Scientist: A tryptophan near the end of the target chain lies against the first helix of our 63-residue minibinder. The target is a Panacea domain-containing protein from Campylobacter sp.

Its sequence is: MKAIDVARYLITLEAGEAQIDDESLKGFCVSHLKIQKMLYFCQGYYLGLYNKPLFDEKIEAWQHGPVIPSVYNFFKKDNQSYMIPSQNYLMNESEISSLGKNEKEMIETVFKIKGQYSAWKLRDETHSQSPWIDAYNIAPNTEITQKTLSSYFARFWQE

The binder starts as: MSKKDLSGKSIYDILKENIYKKDGIDPDKNIDYRAVRRENKGEVSSKKDKKKYKSFWDEFRNR

A model of the two together, with the target as the first chain:
């Protein structure tokens, strides 16, 4: 998948989970920081299970945890704030039904487990884990490779 | 457990269990519903949190 489309599906899931009426959707936001952490976990767990990427875009170790720079630049260009208005990024039913079964299932699974935590709680979790620690200790913005993620996240699919 | 079909467990059940076993994190505990609801409303009430969000937003403007 493209990383921005993973982000759009995550935004759609969060809007659907929290949405009760049309007025709530009008003001509904997701933090850009949370989107980045959720993308990181989706990629990590997918690589750990399938040993192939959910998306091909690079992940870097930034001050506030792992970031996908292509997605960061996309949202930064389109938005005036770190709070992203969800209405502009929702997937429709046709787009959702076109998602690969394994990709869709992983995004939904990670959303159910990690989506209930705040952006800063997810960020703090990444700071305690070797993929970010090791890359950031080399230098800020060091790539967290797919090989590193596959090796680290494989542990969550093993006894 | 690279398979989800024949074990009788979903990848959700497998992952939830292994996060607990490997990291000691219970996904059903310490859920911050209020913080998530504030984020979803675009609200950041803590002065400390506002500074942290701004730091993230300003980190790499064109990287």
């Amino acid at each position: 998948m493209k990383a921005i489309d993973v982000a759009r599906y995550l935004i759609t899931l969060e809007a659907g989970e929290a949405q009760i009426d049309d007025e709530s959707l009008k003001g509904f936001c997701v933090s850009h920081l949370k989107i980045q952490k959720m993308l990181y976990f989706c990629q990590g767990y997918y690589l750990g299970l399938y040993n192939k990427p959910l998306f091909d875009e690079k992940i870097e170790a930034w001050q506030h945890g792992p970031v996908i720079p292509s997605v960061y630049n996309f949202f930064k260009k389109d938005n005036q704030s770190y709070m992203i208005p969800s209405q502009n990024y929702l997937m429709n039913e046709s787009e959702i039904s076109s998602l690969g079964k394994n990709e869709k299932e992983m995004i939904e699974t990670v959303f159910k487990i990690k989506g209930q935590y705040s952006a800063w709680k997810l960020r703090d979790e990444t700071h305690s884990q070797s993929p970010w620690i090791d890359a950031y200790n080399i230098a800020p913005n060091t790539e967290i490779t797919q090989k590193t993620l596959s090796s680290y996240f494989a542990r969550f699919w093993q006894e | 457990m690279s398979k989800k079909d024949l074990s009788g467990k979903s990848i959700y059940d497998i992952l939830k269990e292994n996060i607990y076993k490997k990291d000691g994190i219970d996904p059903d505990k310490n859920i911050d519903y209020r913080a998530v609801r504030r984020e979803n409303k675009g609200e950041v009430s803590s002065k400390k949190d506002k500074k942290k969000y701004k730091s993230f937003w300003d980190e790499f403007r064109n990287r």

How do they meet?

Colleague: The structures and outcomes here are all computed, so however reasonable they seem, none is a measurement. That tryptophan, W157, forms a hydrophobic patch with the target's Y45, I113 and F156 under binder helix 1. Helix 2 sits by target E14, C29 and Y117, and helix 3 among target W62, H64, Y72, Y82 and W120. Each round alters the best binder so far, the template.

Scientist: We begin with N30W and R63S. What happens?

Colleague: Both are loop positions. N30 hydrogen-bonds through its backbone to target K121, while R63 forms a salt bridge with target E60 and rests on N141. Predicted affinity falls. The variant cannot be placed reliably, so its contacts are unknown. Serine cannot keep the salt bridge, which may matter, but so may the bulky tryptophan.

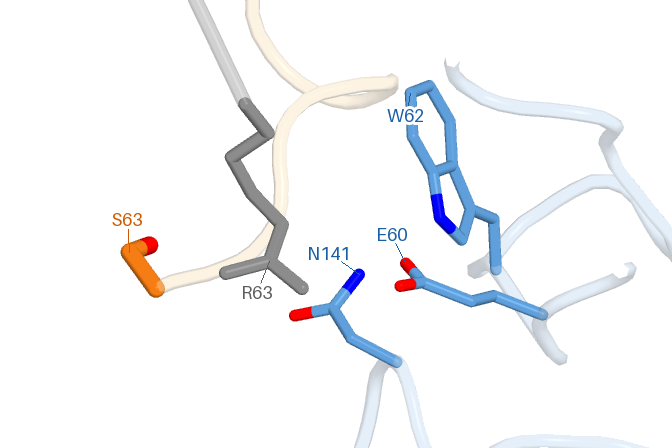
R63S near target E60, W62 and N141, with the variant laid onto the earlier pose, the old side chain gray, the new one orange and target residues blue. Here and below, any dashes link polar atoms that lie close in one sampled model; the text counts only contacts that most of the models share.

Scientist: What about E59Q, in helix 3?

Colleague: E59 lies against target W62 and Q63, hydrogen-bonding to the latter's backbone. The substitution is predicted to be tolerated, without displacing the template. Glutamine still touches W62 and bonds to Q63, suggesting the charge is dispensable here.

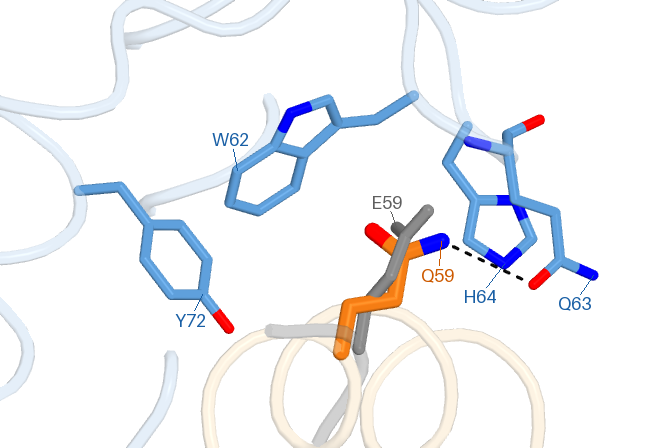
E59Q beside target W62, Q63 and H64.

Scientist: And L15V, I25V and A35R together?

Colleague: L15 in helix 1 touches all four residues of the hydrophobic patch. Loop residue I25 meets target E125, and A35 in helix 2 grazes target S118. This variant ranks worse and has no dependable pose. Valine at 15 may be too short to fill the patch, though the other substitutions could contribute.

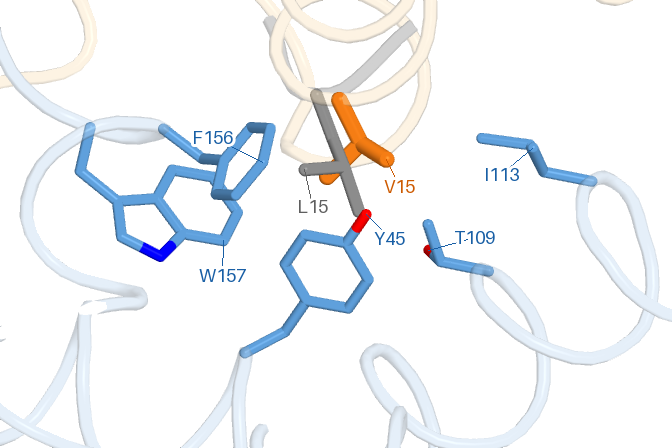
L15V among target Y45, I113, F156 and W157.

Scientist: How does R61E fare?

Colleague: R61, in helix 3, only brushes target Y72 and K76. The ranking hardly moves, so the template stands. Glutamate gains a salt bridge with K76, but its benefit may be offset by the cost of drawing both charges out of water.

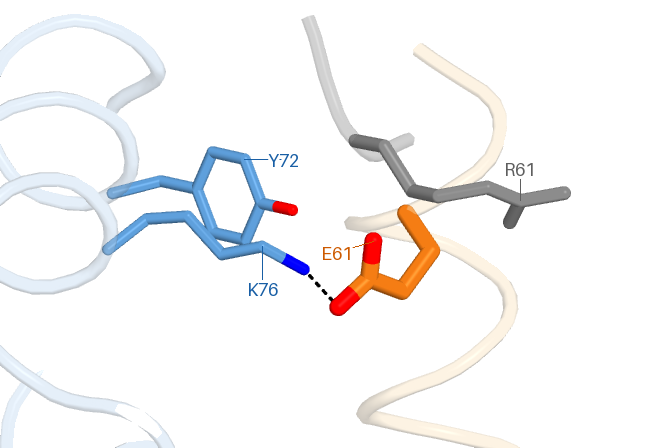
R61E with target Y72 and K76.

Scientist: What comes of P27D, I31Y and F56Y?

Colleague: In the loop, P27 touches target I113 and bonds through its backbone to Q116 and Y117, while binder I31 leans on that Q116. F56 in helix 3 sits among target H32, L33, H64 and Y72. Predicted affinity is about level, and none is kept. Binder Y56 gains hydrogen bonds to H32 and the L33 backbone but leaves Y72. Binder D27 retains only the Y117 bond, and Y31 stays on Q116. Gains and losses may cancel.

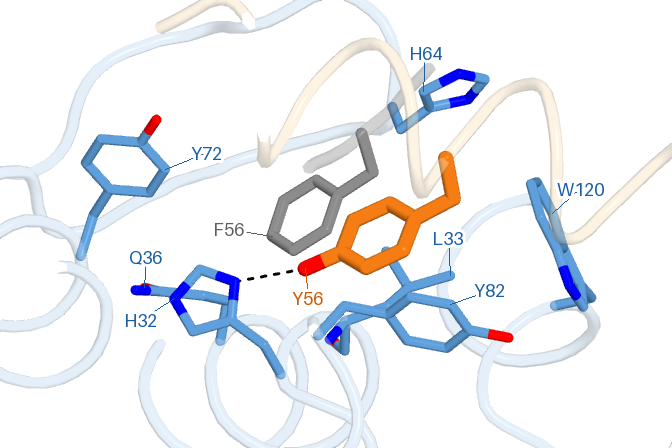
F56Y among target H32, L33, H64 and Y72.

Scientist: Suppose we combine N40R and Y53Q?

Colleague: N40 in helix 2 hydrogen-bonds to target E14 and C29 and touches F28. Y53 in helix 3 nestles against target S31, Y82, M83 and W120. The pair ranks about the same and is not adopted. Arginine forms salt bridges with target E14 and E17, but glutamine keeps only Y82. Better charge pairing may be compensating for lost aromatic packing.

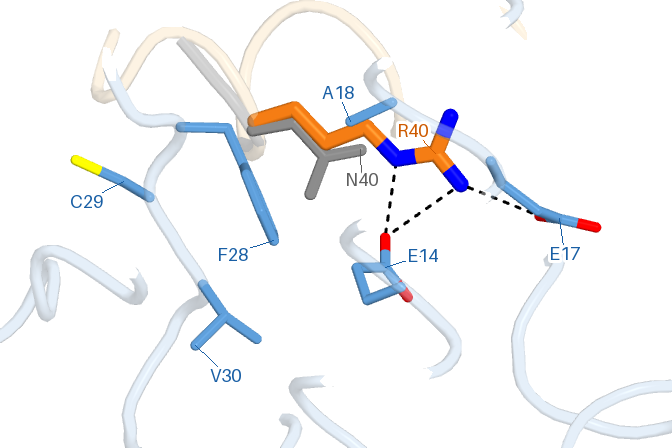
N40R near target E14, E17, A18 and C29.

Scientist: And N40R with R38L and W57M?

Colleague: N40 has the contacts just described, and its neighbour R38 has no lasting ones. W57 in helix 3 covers target K76, Q80, S81 and Y82. The modelled interface improves, and all three enter the template. R40 pairs with target E14 and D21 while keeping the backbone bond to C29. Binder L38 stays clear of the target, and M57 still covers target S81 and Y82. Arginine plausibly suits that acidic stretch, but this round does not isolate it.

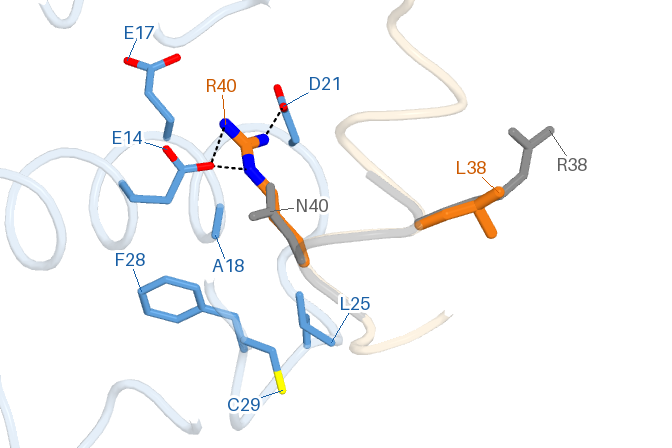
N40R and R38L, with target E14, E17, D21 and C29.

Scientist: What does K3R do?

Colleague: K3, in the opening loop, skims target L49 and W157. Predicted affinity is essentially unchanged, and lysine stays. Arginine finds no lasting partner, so this position probably contributes little.

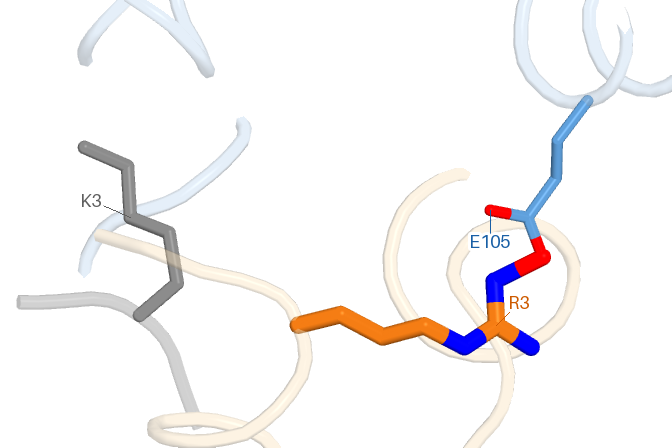
K3R and target E105, with the old binder laid onto the new pose.

Scientist: What about E39V, in helix 2?

Colleague: In this template, E39 touches target M83 and hydrogen-bonds to the backbone of A119. Predicted affinity falls sharply, and no trustworthy pose emerges. Valine's side chain cannot accept that hydrogen bond, and its branching is less comfortable in a helix. Either could contribute.

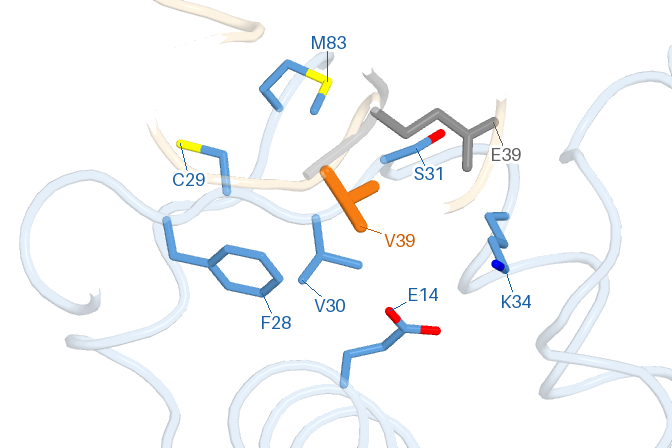
E39V near target C29, S31, K34 and M83.

Scientist: How does K3R behave alongside K52A?

Colleague: K3 is at the fringe, while K52 in helix 3 lies along target W120. The pair is predicted to be tolerated, leaving the template as it is. R3 again has no steady partner. Alanine still touches W120, and binder K48 and D49 close in on that ring as Y53 leaves it, so neighbours may cover for the shorter side chain.

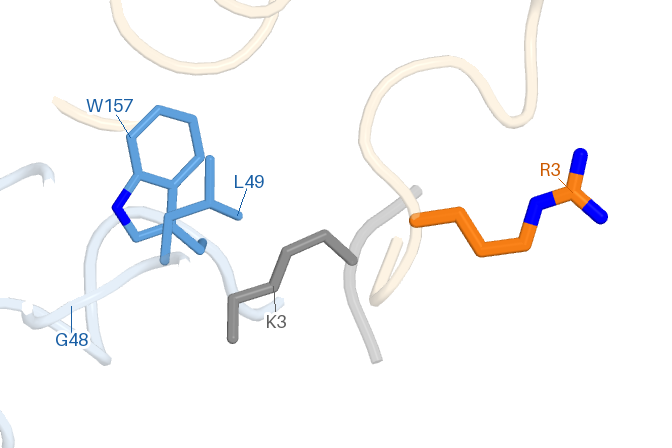
K3R with target G48, L49 and W157.

Scientist: What of K22I, M57F and R61K?

Colleague: K22 in helix 1 touches target F156 and bonds through its backbone to R155. M57 rests on target S81 and Y82, and binder R61 has no stable contact. The ranking holds steady, and none carries forward. I22 lies on target R155 and F156, F57 adds packing against target H32, K76 and Q80, and K61 reaches target N141. Binder D23 loses its salt bridge to R155, perhaps offsetting the extra packing.

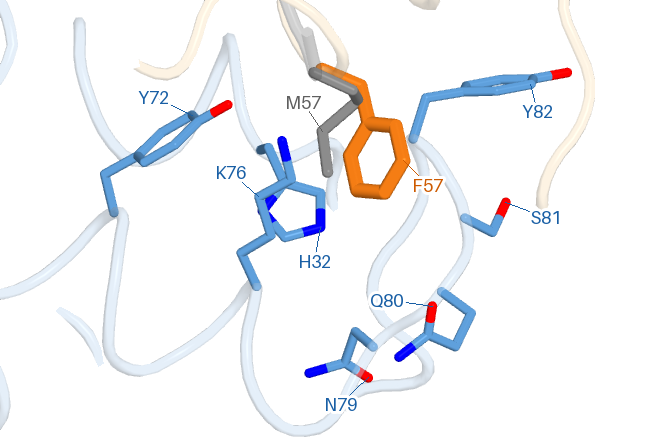
M57F among target H32, K76, Q80, S81 and Y82.

Scientist: And R61K paired with D49E?

Colleague: D49 in helix 3 only just reaches target W120, and binder R61 is unengaged. Predicted affinity rises, so both join the template. The longer glutamate settles against W120, which may help. K61 ends up near target K76, a pairing of like charges that does not explain a gain.

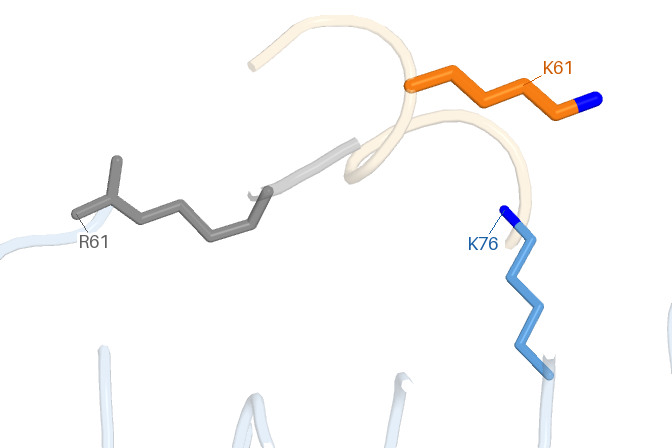
R61K beside target K76, with the old binder laid onto the new pose.

Scientist: What happens with Y12H and V36F?

Colleague: Y12 in helix 1 lies across target T109, K112 and I113, and V36 in helix 2 sits on target Y117. The modelled interface deteriorates severely. Histidine keeps the same partners, but phenylalanine moves to target E14, K34, F111 and G115, and binder P27 and K29 lose their backbone bonds to Y117. The large ring may disturb the loop's seating, although poorer packing by histidine is also possible.

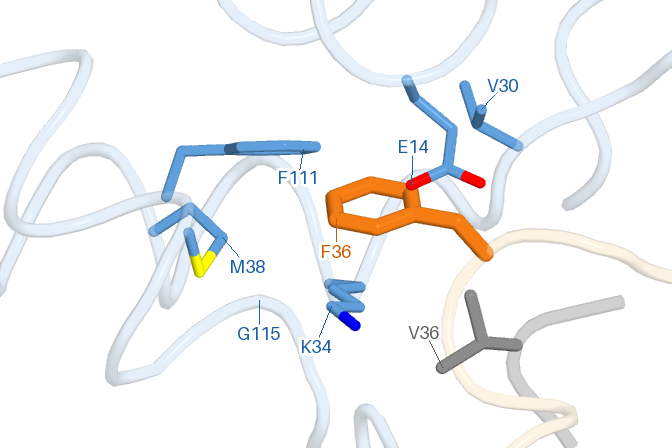
V36F among target E14, K34, F111 and G115, with the old binder laid onto the new pose.

Scientist: How about N18H, D26H and E49D?

Colleague: N18 in helix 1 touches target F156 and bonds to its backbone. Loop residue D26 grazes target Y117, and E49 rests on target W120. Predicted affinity is lower. All three replacements keep those contacts, and H18 adds target E159, so the immediate partners offer little explanation. Elsewhere, binder I19 loses target I113 and binder N30 loses its bond to target K121, which might matter.

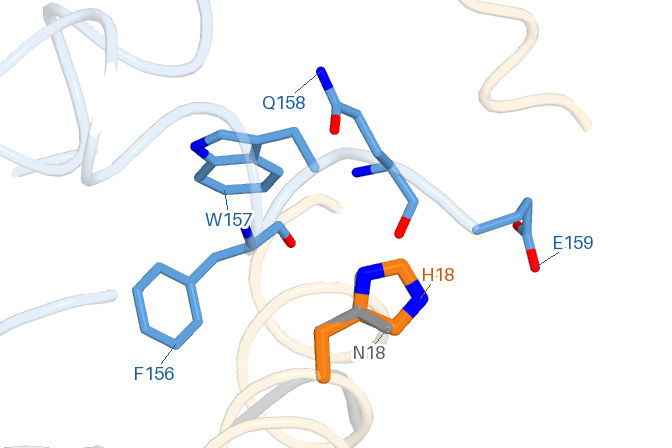
N18H beside target F156, W157, Q158 and E159.

Scientist: What does L15I do on its own?

Colleague: L15 spans target Y45, I113, F156 and W157. The variant ranks about level, so leucine remains. Isoleucine gives up F156 but keeps the others, suggesting that a hydrophobic side chain of equal size can serve.

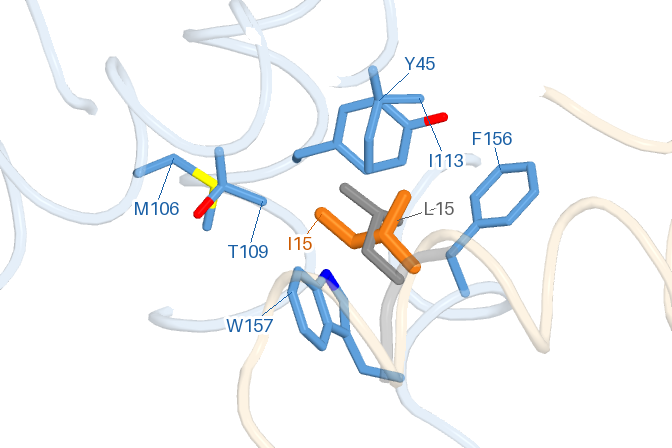
L15I among target Y45, I113, F156 and W157.

Scientist: And K61F?

Colleague: K61 sits close to the positive charge of target K76. The substitution is predicted to be damaging. Phenylalanine contacts target H32, K76 and N79, but binder F56 and M57 lose contacts with target Y72, and binder Y53 leaves target M83. Accommodating the ring may unsettle the rest of helix 3.

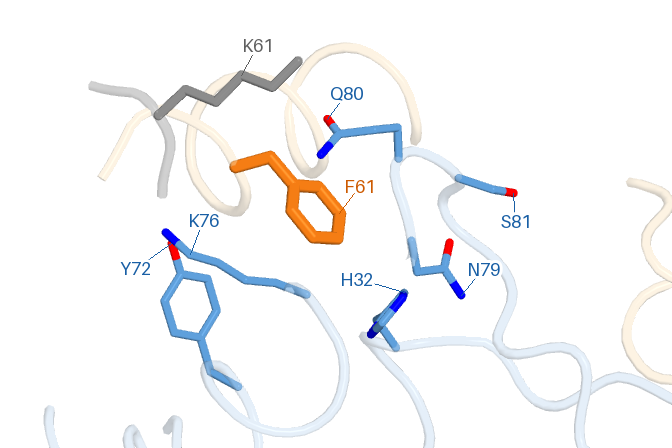
K61F near target H32, Y72, K76 and N79, with the old binder laid onto the new pose.

Scientist: What about F60D, next door?

Colleague: F60 lies against target W62, Y72 and N73. Predicted affinity is higher with aspartate, which goes into the template. D60 stays against Y72 and forms a salt bridge with target K76, while binder E59 gains packing and a hydrogen bond at target H64. This lone substitution earns the credit, probably by complementing the lysine and perhaps by letting its neighbour sit closer.

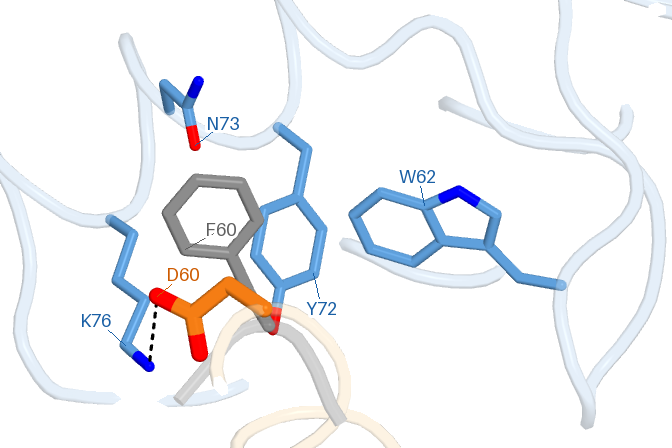
F60D with target W62, Y72, N73 and K76.

Scientist: How do K22I, E39Q and K52A fare together?

Colleague: K22 hydrogen-bonds to target R155 and Q158 and touches F156. E39 meets target S31 and S118 and bonds to the A119 backbone, and K52 lies on target W120. The combination ranks worse. I22 rests on R155 and F156, and A52 keeps W120, but Q39 shifts to target V30 and M83 without the A119 bond. The other two appear in tolerated variants, and E39V is predicted to be very damaging, so suspicion falls on position 39, without proof.

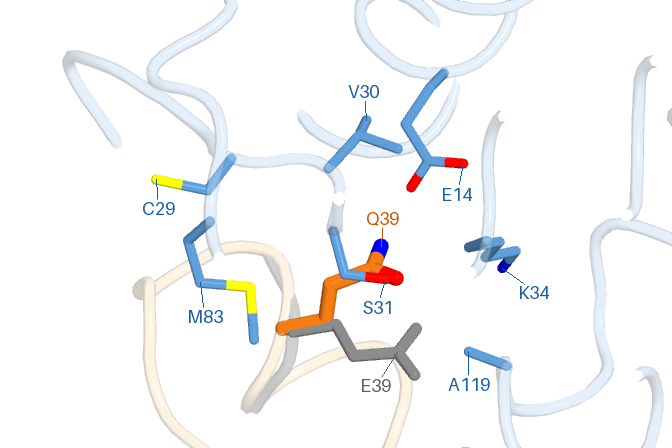
E39Q near target V30, S31, M83 and A119.

Scientist: And K22I with K4R and I31T?

Colleague: K22 has those same partners. In the loops, K4 makes no sustained contact, and I31 leans on target Q116. The set is predicted to be advantageous and becomes the template. I22 again lies on target R155 and F156, while R4 and T31 merely brush target E105 and K121, respectively. Binder N30 now meets target Q116, and binder D32 touches target Y117 and bonds to the S118 backbone, although binder D23 loses its salt bridge and D26 and P27 lose bonds to Y117. A reseated loop may explain the gain, but no single substitution can claim it.

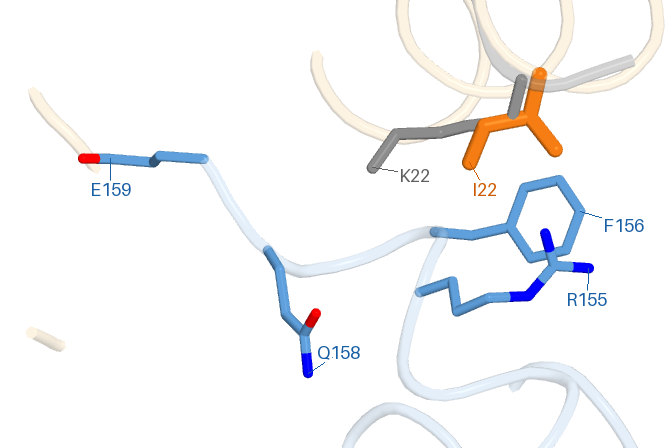
K22I beside target R155, F156 and Q158.

Scientist: Which design is best overall?

Colleague: That one, carrying K4R, K22I, I31T, R38L, N40R, D49E, W57M, F60D and R61K. It ranks far better than the start, and its interface is predicted with confidence.

Its sequence is: MSKRDLSGKSIYDILKENIYKIDGIDPDKNTDYRAVRLERKGEVSSKKEKKKYKSFMDEDKNR

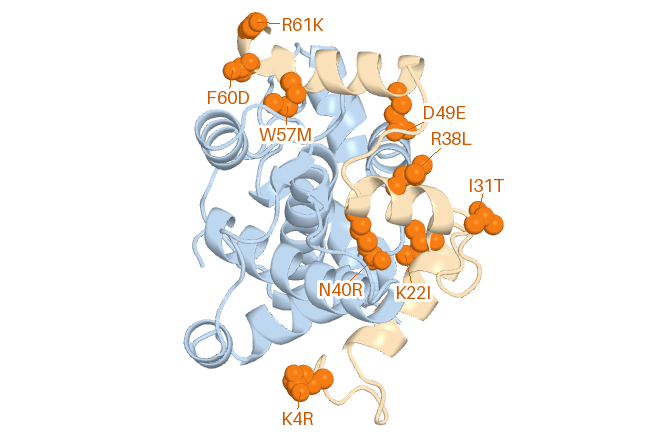
The final complex, with the target pale blue, the binder pale orange and side chains that differ from the start as orange spheres.

Scientist: So what does this target want from a binder?

Colleague: The predictions favor a hydrophobic face on helix 1, with I11, I14, L15, I19 and I22 covering the patch around target F156 and W157. Leucine or isoleucine serves at 15. In helix 2, they favor glutamate at 39, bonded to the target's A119 backbone, and probably arginine at 40, facing target E14 and D21. In helix 3, the best design keeps aromatic rings at 53 and 56 among target H64, Y72, Y82 and W120, and aspartate at 60, opposite target K76, is the clearest single gain.

They argue against valine at 39 and phenylalanine at 61. Less certainly, since these come in combinations, they discourage shrinking 15, putting histidine at 12 or a large ring at 36, and removing the charge at 39 or 63. Throughout, a new contact has to be weighed against what its neighbours lose.